Designing a minibinder against the phosphohistidine phosphatase SixA

The binder covers a surface of SixA formed by a strand near the C-terminus, the face of a neighbouring helix and a loop rich in charged residues. This SixA comes from a candidate division Zixibacteria bacterium, and the binder is a 92-residue miniprotein.

Target sequence: MRFYIVRHAQAKSKEEDPERPLTEIGRQEIKQTGSLAAEREMKNVTKIFHSGKARAKETAELLAEHTNPDIKPEEAQGLQPKDDPKHWVDRLKNGEFAGDVAVVGHLPHVARLATHLLCKNADEDFFDPHGASIFCLEQDEDKKWLLKWMITPETT

Starting binder: GKKRRRAVMQPIRPDPEFAKFLIKLYKKIIKNPKKYDADEKLIKEMKKNIKILEKGLKEGTIEDDEDIKKAILFFLKLASKYGLADLFEIVQ

Predicted structure:
Amino acid sequence: MRFYIVRHAQAKSKEEDPERPLTEIGRQEIKQTGSLAAEREMKNVTKIFHSGKARAKETAELLAEHTNPDIKPEEAQGLQPKDDPKHWVDRLKNGEFAGDVAVVGHLPHVARLATHLLCKNADEDFFDPHGASIFCLEQDEDKKWLLKWMITPETT
Amino acid sequence: GKKRRRAVMQPIRPDPEFAKFLIKLYKKIIKNPKKYDADEKLIKEMKKNIKILEKGLKEGTIEDDEDIKKAILFFLKLASKYGLADLFEIVQ
């Protein structure tokens, strides 16, 4: 089973727009990272969840468009910036999903969720993935999570 | 070369080869901290992670050790700071 953790793409500030929709740069970045993820088997994703915030929902919709257009992303609990990562850790541990799943969320939660899946006893030492970054985690036969790859927008 | 915004993909494997790559990367940065804009706190963390990774390689515990998993999480922090492509080029 693969689990994809996505940080929402670049969004407008609250001052520019209180609903904080994606910027044009953010839209282009998730199209690029999503297309590359599709080439790396993310086209096999069966469900895409998001926090319900405009920036996460829009990211999830573009991600679906570029990975598996038959999916309609769904709002889910436990994906807010300050939510306890244990909510999604427990959902995954309980074997709730038959296929590959993606979640679109926010910092710090996406980094905390990745850390808790990959490391049994991690400190609060977070990393700061760019918006539109995609982390592919894969569960092995022993139910351990491994980081298989990451995709991130960069200036090169 | 031209600078362009693009998606960069990095396969990550918590295995002895990746541990050796990380050790080599950190040693190169430690030798030239000014070149890589690495402050004393970052150098201290790199030295700590080198010791952890070298111990794991010697003991054959790279794939299952919690300290190794934390050392890999430290790499993700560096990738956020420096960029994946630039880190890979340091070692090449």
């Amino acid at each position: 089973m693969r689990f994809y953790i996505v940080r929402h793409a670049q969004a407008k500030s609250k001052e520019e727009d209180p609903e904080r929709p994606l910027t044009e740069i953010g839209r282009q970045e998730i199209k690029q990272t999503g297309s590359l993820a599709a080439e790396r088997e993310m086209k096999n994703v069966t469900k895409i969840f998001h926090s319900g915030k405009a920036r996460a929902k829009e990211t999830a919709e573009l991600l679906a468009e570029h990975t598996n257009p038959d999916i309609k992303p769904e709002e889910a609990q436990g994906l807010q910036p300050k939510d306890d990562p244990k909510h999604w850790v427990d959902r995954l541990k309980n074997g709730e999903f038959a296929g590959d799943v993606a979640v679109v969320g926010h910092l710090p939660h996406v980094a905390r969720l990745a850390t808790h899946l990959l490391c049994k006893n991690a400190d609060e030492d977070f990393f700061d993935p760019h918006g539109a970054s995609i982390f592919c985690l894969e569960q092995d036969e022993d139910k351990k999570w491994l980081l298989k790859w990451m995709i991130t927008p960069e200036t090169t | 070369g031209k600078k362009r915004r693009r998606a960069v993909m990095q396969p990550i494997r918590p295995d002895p080869e990746f541990a050796k790559f990380l050790i080599k990367l950190y040693k190169k940065i430690i030798k030239n901290p000014k070149k890589y804009d690495a402050d004393e706190k970052l150098i201290k963390e790199m030295k700590k992670n080198i010791k952890i990774l070298e111990k794991g390689l010697k003991e054959g515990t790279i794939e299952d050790d919690e300290d190794i998993k934390k050392a890999i999480l430290f790499f993700l922090k560096l990738a956020s700071k420096y960029g994946l492509a630039d880190l890979f080029e340091i070692v090449q």

All structures and outcomes here are computed predictions about the interface, not measurements. Each step mutates the binder and compares the result with the reference, the best design so far.

1. What happens when Lys2, a loop residue that only grazes the target's Thr156, is changed to Ser? Prediction: the design ranks about the same, and the reference stays. Ser2 makes no lasting contact, which suggests that the lysine contributes little.

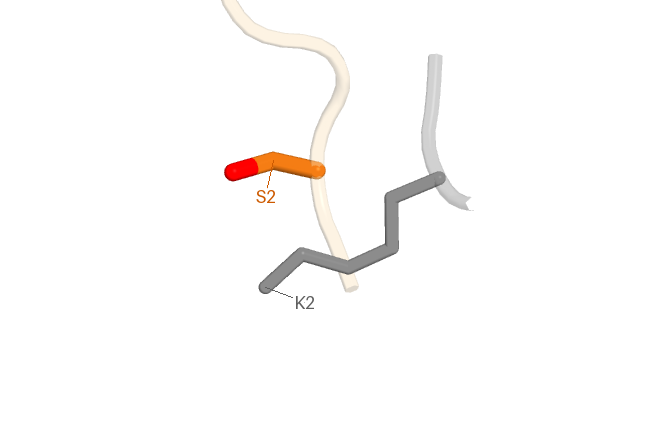
Lys2 to Ser, with the old binder laid onto the new pose and no target residue near enough to draw; close-ups show old side chains in gray, new ones in orange and target residues in blue. Here and below, any dashes link polar atoms that lie close in one sampled model; the discussion ignores those that don't recur across predictions.

2. Loop residue Pro33 has no stable contact with the target. What does Pro33 to Ala do? Prediction: the modelled interface improves, and this becomes the reference. Ala33 is also out of contact. Elsewhere, the binder's Lys77 meets the target's Phe127, while Ile12 leaves the target's Met150. Removing proline's backbone constraint may let the binder settle differently, but the contacts give no clear explanation.

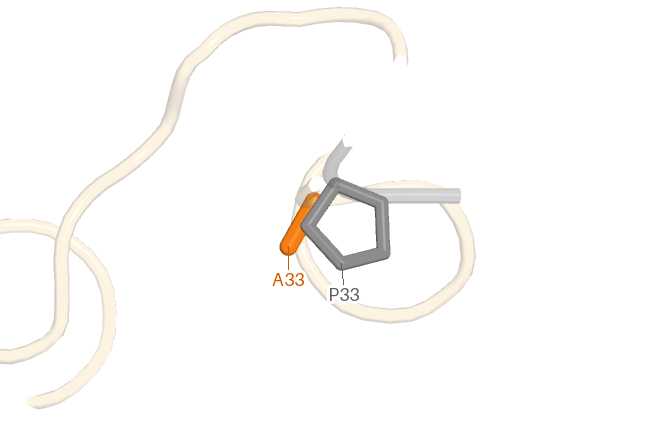
Pro33 to Ala, with no target residue close enough to show.

3. Gln10, in the binder's strand, forms a backbone hydrogen bond with the target's Met150. How does Gln10 to Met fare? Prediction: it is expected to enhance affinity and is carried forward. The backbone bond persists, and the binder's third helix shifts its contacts: Lys69 bonds to the backbone of the target's Leu118, and Lys70 and Leu73 meet the target's Phe126. A nonpolar side chain may suit the surroundings of Met150, though it gains no direct contact.

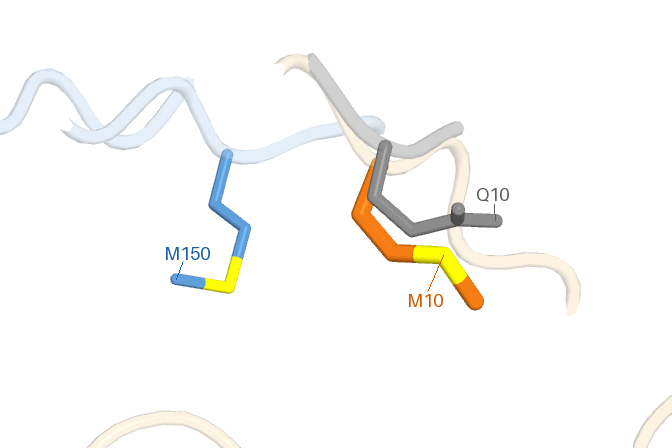
Gln10 to Met beside the target's Met150.

4. What follows from combining Arg4 to Lys, Arg6 to Leu and Glu66 to His? Loop residue Arg4 and strand residue Arg6 pair through their backbones with the target's Thr156 and Glu154, respectively, while Glu66, in the third helix, bonds to the backbone of the target's Lys120. Prediction: the design ranks worse and is set aside. All these hydrogen bonds disappear, and His66 rests against the target's Cys119 instead. Looser strand pairing is a plausible cause, but no mutation can be singled out.

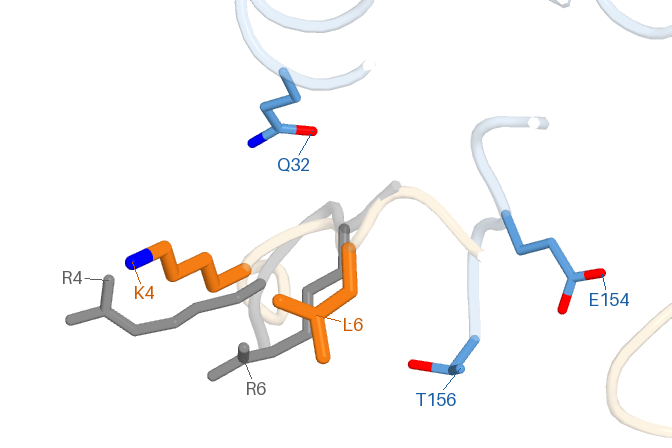
Arg6 to Leu and Arg4 to Lys, with the target's Gln32, Glu154 and Thr156.

5. Strand residue Val8 pairs with the target's Thr152 and lies against Glu154; loop residue Ile12 pairs with the target's Lys148 and lies against Leu147. What do Val8 to Ser and Ile12 to Tyr do together? Prediction: the modelled interface deteriorates sharply, so neither is kept. Both backbone pairings survive, and Ser8 even adds a hydrogen bond to Glu154, but the binder's Lys69 loses its bond to the target's Leu118. Valine and isoleucine favor extended backbones, so replacing them may weaken this stretch.

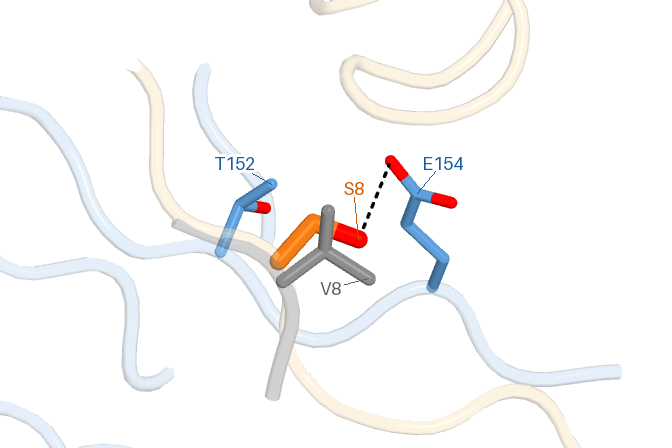
Val8 to Ser, with the target's Thr152 and Glu154.

6. How does the binder respond to Arg4 to Leu plus Leu73 to Phe? Arg4 bonds through its backbone to the target's Thr156, and Leu73, in the third helix, nestles against the target's Leu118 and Phe126. Prediction: the pair is expected to reduce affinity greatly and is dropped. Leu4 moves to the target's Gln28 and Glu29, and Phe73 touches Cys119 instead of its former partners. The ring may fit poorly here, though the lost Thr156 bonds could matter as much.

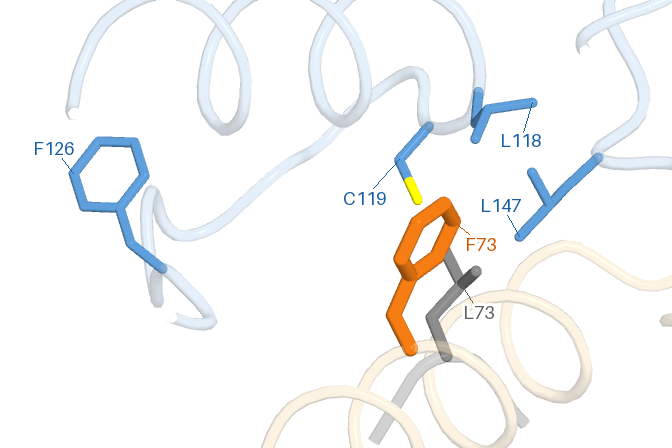
Leu73 to Phe among the target's Leu118, Cys119, Phe126 and Leu147.

7. Leu84, in the fourth helix, touches the target's Met150 and Thr152 and makes a backbone hydrogen bond to Glu154. What is the effect of Leu84 to Tyr? Prediction: it ranks worse, leaving the reference in place. Tyr84 keeps the bond and leans on Glu154, away from Met150 and Thr152. A large aromatic side chain is probably awkward beside this strand.

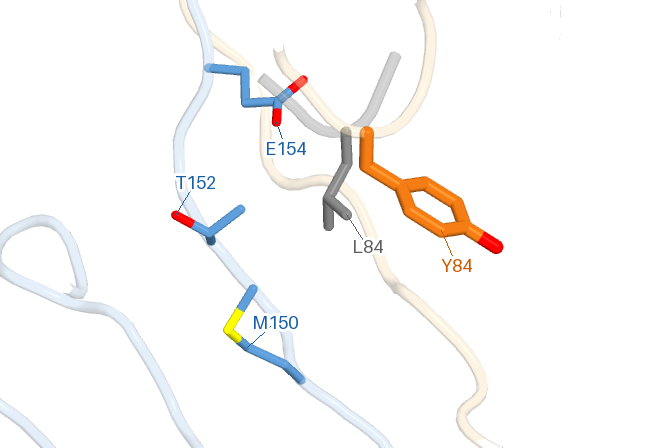
Leu84 to Tyr, with the target's Met150, Thr152 and Glu154.

8. What comes of Phe75 to Val with Ala85 to Ser? Phe75, in the third helix, has no steady target partner, while Ala85, in the fourth, bonds through its backbone to the target's Glu154. Prediction: the modelled interface improves, and both mutations join the reference. Ser85 retains that bond and adds a side-chain hydrogen bond to Glu154. A small hydroxyl donor suits a carboxylate, although Val75, still out of contact, may contribute indirectly.

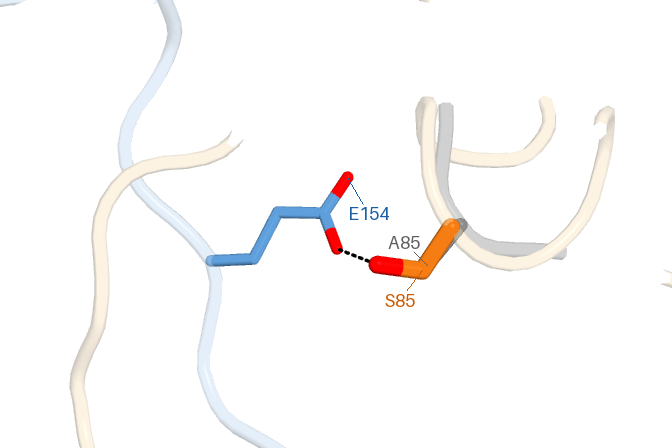
Ala85 to Ser next to the target's Glu154.

9. Strand residue Met9 lies against the target's Arg40, Trp149 and Ile151, Glu66 bonds to the target's Lys120, and Leu84 touches the target's Met150 and Thr152. Where do Met9 to Ile, Glu66 to Gln and Leu84 to Phe lead? Prediction: the design ranks far worse and is discarded. Ile9 and Phe84 keep the same partners, but Gln66 loses the hydrogen bond, and the binder's Leu76 lets go of the target's Leu147 and Met150. The changed shapes may displace the third helix, though their effects cannot be separated.

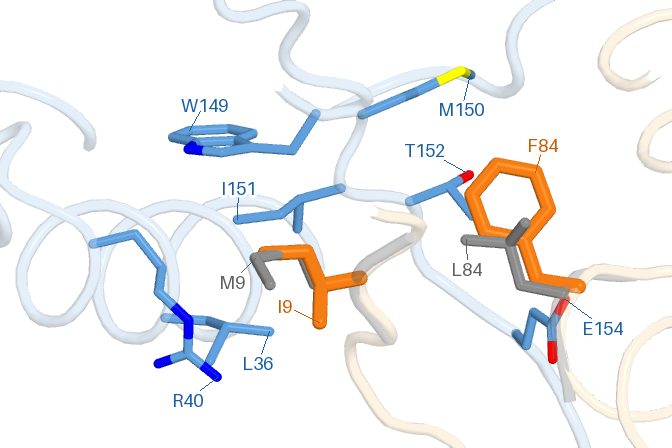
Met9 to Ile and Leu84 to Phe, with target residues including Arg40, Trp149, Met150, Ile151 and Thr152.

10. Phe18, in the first helix, makes no persistent target contact. Does Phe18 to Gln matter? Prediction: it is expected to reduce affinity, so Phe18 stays. Gln18 does not reach the target either, and the contacts leave this result unexplained.

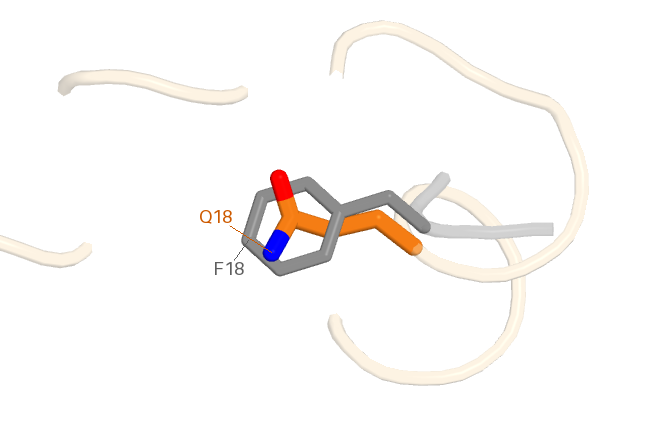
Phe18 to Gln, with no target residue in drawing range.

11. What about Arg4 to Tyr with Lys70 to Val? Arg4 makes backbone bonds to the target's Thr156, and Lys70, in the third helix, rests on the target's Glu124 and Phe126. Prediction: the ranking hardly moves, and the reference stands. Both replacements keep those contacts, suggesting that neither positive charge is essential.

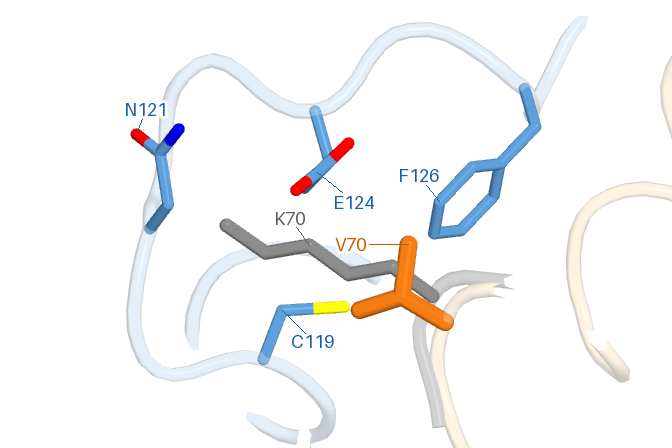
Lys70 to Val, with the target's Cys119, Asn121, Glu124 and Phe126.

12. Lys2 brushes the target's Thr156, Arg4 bonds to it, and Ala79, in the third helix, just reaches the target's Met150. What results from Lys2 to Ile, Arg4 to Tyr and Ala79 to Arg? Prediction: the modelled interface deteriorates badly, and none is retained. Arg79 hydrogen-bonds to the target's His130 and Thr152, but Tyr4 leaves Thr156 for Gln28 and Gln32. Since Tyr4 is tolerated in step 11, the long arginine may be crowding the binder's N-terminal segment aside, though Ile2 is not excluded.

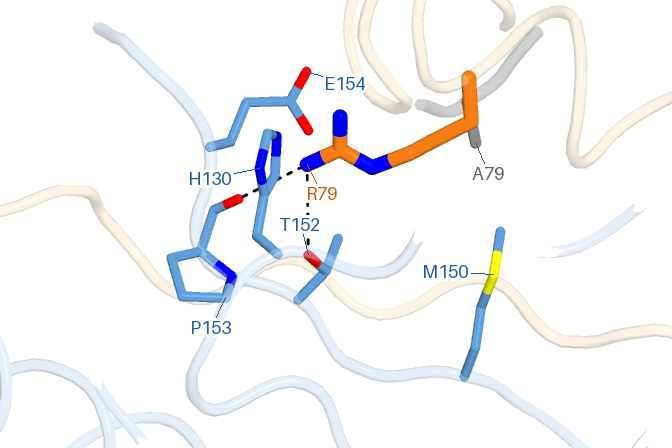
Ala79 to Arg, with target residues including His130, Met150 and Thr152.

13. Glu59, in the second helix, has no regular contact with the target. What does reversing its charge, Glu59 to Lys, do? Prediction: expected affinity is essentially unchanged, and the mutation is not adopted. Lys59 also stays clear of the target, which probably explains the indifference.

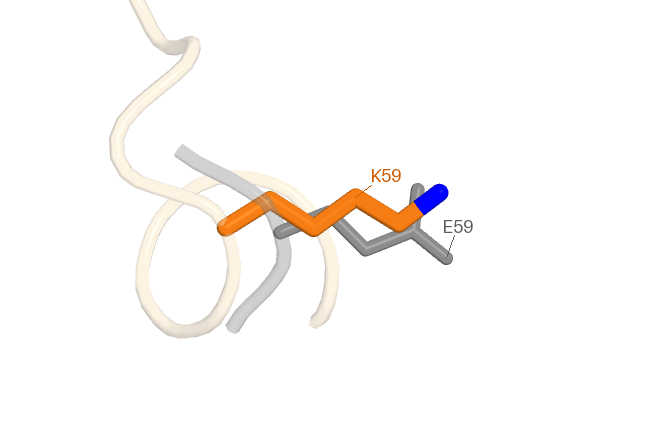
Glu59 to Lys, with no target residue nearby to display.

14. How do Arg5 to Ser, Lys41 to Glu and Leu84 to Val fare together? Strand residue Arg5 forms a salt bridge with the target's Glu29, bonds to Gln32 and Thr155, and touches Ile25. Lys41, in the second helix, has no steady contact, and Leu84 touches the target's Met150 and Thr152. Prediction: the design ranks better and becomes the reference. Ser5 and Val84 keep only their backbone bonds, to Gln32 and Glu154 respectively, and Glu41 remains out of contact. The binder's Lys77 gains a salt bridge with the target's Asp125. Smaller side chains may let the binder seat more comfortably, but the credit belongs to the whole set.

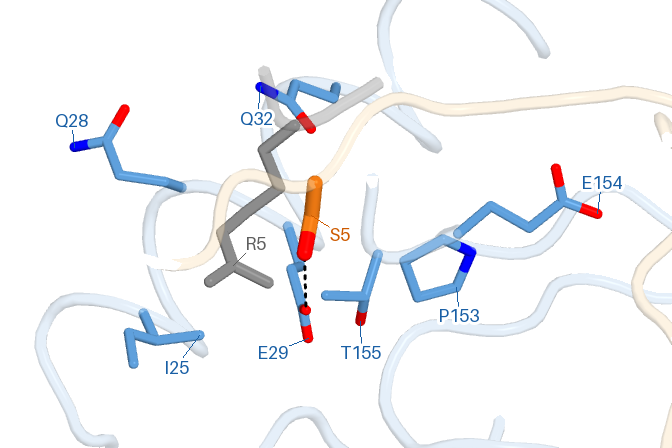
Arg5 to Ser, with target residues including Ile25, Glu29, Gln32 and Thr155.

15. Strand residue Ala7 sits against the target's Gln32, Thr33 and Leu36. In the third helix, Lys69 bonds to the target's Leu118, and Lys77 pairs with the target's Asp125. What happens with Ala7 to Met, Lys69 to Arg and Lys77 to Tyr? Prediction: a large reduction in affinity is expected, and the reference is kept. Met7 reaches Glu29 and Pro153 but leaves Leu36, and the binder's Ser5 loses its bond to Gln32. Arg69 keeps its bond but nears the target's like-charged Lys144, while Tyr77 trades the salt bridge for a backbone bond with Phe126. Crowding at position 7 is one plausible cause.

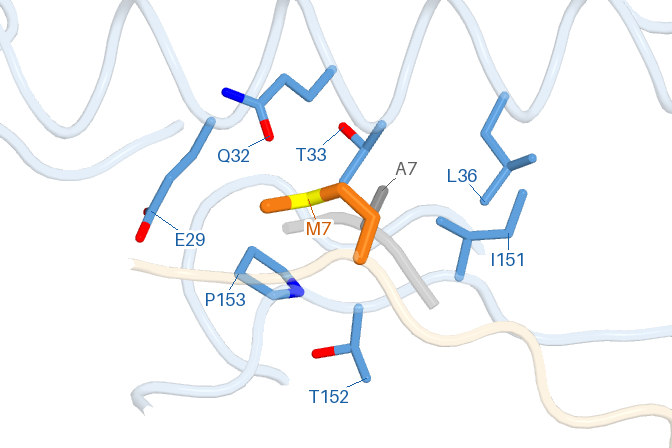
Ala7 to Met, with target residues including Glu29, Gln32, Thr33, Leu36 and Pro153.

16. Neither Phe18 nor the fourth helix's Phe88 holds a contact with the target. What does Phe18 to Gln do alongside Phe88 to Tyr? Prediction: the design ranks level with the reference, which stays. Neither new residue engages the target, though the binder's Leu76 gains contact with the target's Phe126. The penalty of step 10 is absent, perhaps because of Tyr88 or the mutations adopted since.

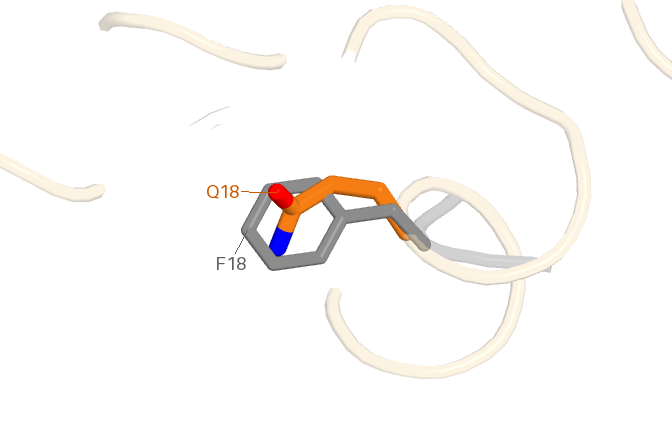
Phe18 to Gln, with no target residue close enough to appear.

17. Val8 and Met10 pair through their backbones with the target's Thr152 and Met150, and Val8 also touches Thr152 and Glu154. What is the result of Val8 to Ser with Met10 to Asp? Prediction: the design ranks far worse and is rejected. It cannot be placed reliably on the target, so its contacts are unknown. Serine and aspartate favor strands less than the residues they replace, and a charge beside Met150 may also be costly.

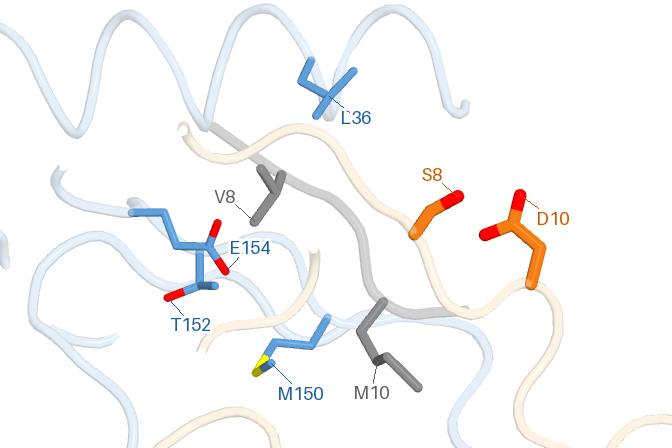
Val8 to Ser and Met10 to Asp, laid onto the earlier design's pose, with the target's Leu36, Met150, Thr152 and Glu154.

18. What do Lys3 to Leu, Glu66 to Asp and Lys69 to Arg do together? Loop residue Lys3 touches the target's Thr155, while Glu66 and Lys69 bond to the backbones of the target's Lys120 and Leu118. Prediction: the modelled interface holds steady, and the reference is unchanged. All these contacts persist. Arg69 adds a bond to the backbone of the target's Trp145, while the binder's Lys77 loses its salt bridge, so gains and losses may cancel.

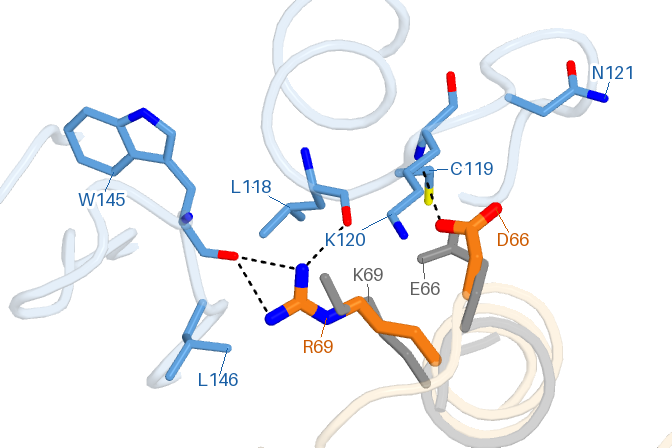
Glu66 to Asp and Lys69 to Arg, with target residues including Leu118, Cys119, Lys120 and Trp145.

The best design is the one from step 14, which ranks far better than the start and has a confidently predicted interface. It carries Arg5 to Ser, Gln10 to Met, Pro33 to Ala, Lys41 to Glu, Phe75 to Val, Leu84 to Val and Ala85 to Ser.

Final binder: GKKRSRAVMMPIRPDPEFAKFLIKLYKKIIKNAKKYDADEELIKEMKKNIKILEKGLKEGTIEDDEDIKKAILFVLKLASKYGVSDLFEIVQ

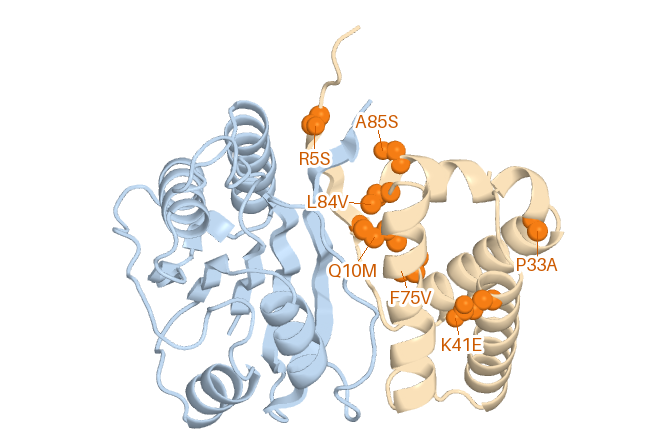
The final complex, with the target in pale blue, the binder in pale orange and side chains that differ from the start as orange spheres.

What does this target want from a binder? The predictions favor an extended segment whose backbone, at binder positions 4, 6, 8, 10 and 12, pairs with the target's Thr156, Glu154, Thr152, Met150 and Lys148. They favor nonpolar, strand-friendly Val8, Met10 and Ile12, a small Ala7 against the target's helix, and Met9 beside the target's Trp149 and Ile151. Near the target's Glu154, the preferred design has a compact Val84 and a hydrogen-bonding Ser85.

On the binder's third helix, the predictions favor Leu73 and Leu76 against the target's hydrophobic patch of Phe126, Phe127, Leu147 and Met150. Around them, an acidic residue at 66 and a basic one at 69 bond to the target's backbone, and Lys77 can pair with the target's Asp125.

They disfavor tyrosine at binder position 84 and, on the evidence of combined mutations only, bulky residues at 7 and 79, phenylalanine at 73 or 84, serine at 8 and aspartate at 10. Extra side-chain hydrogen bonds do not by themselves raise predicted affinity, and the higher-ranking designs all keep their backbone pairing.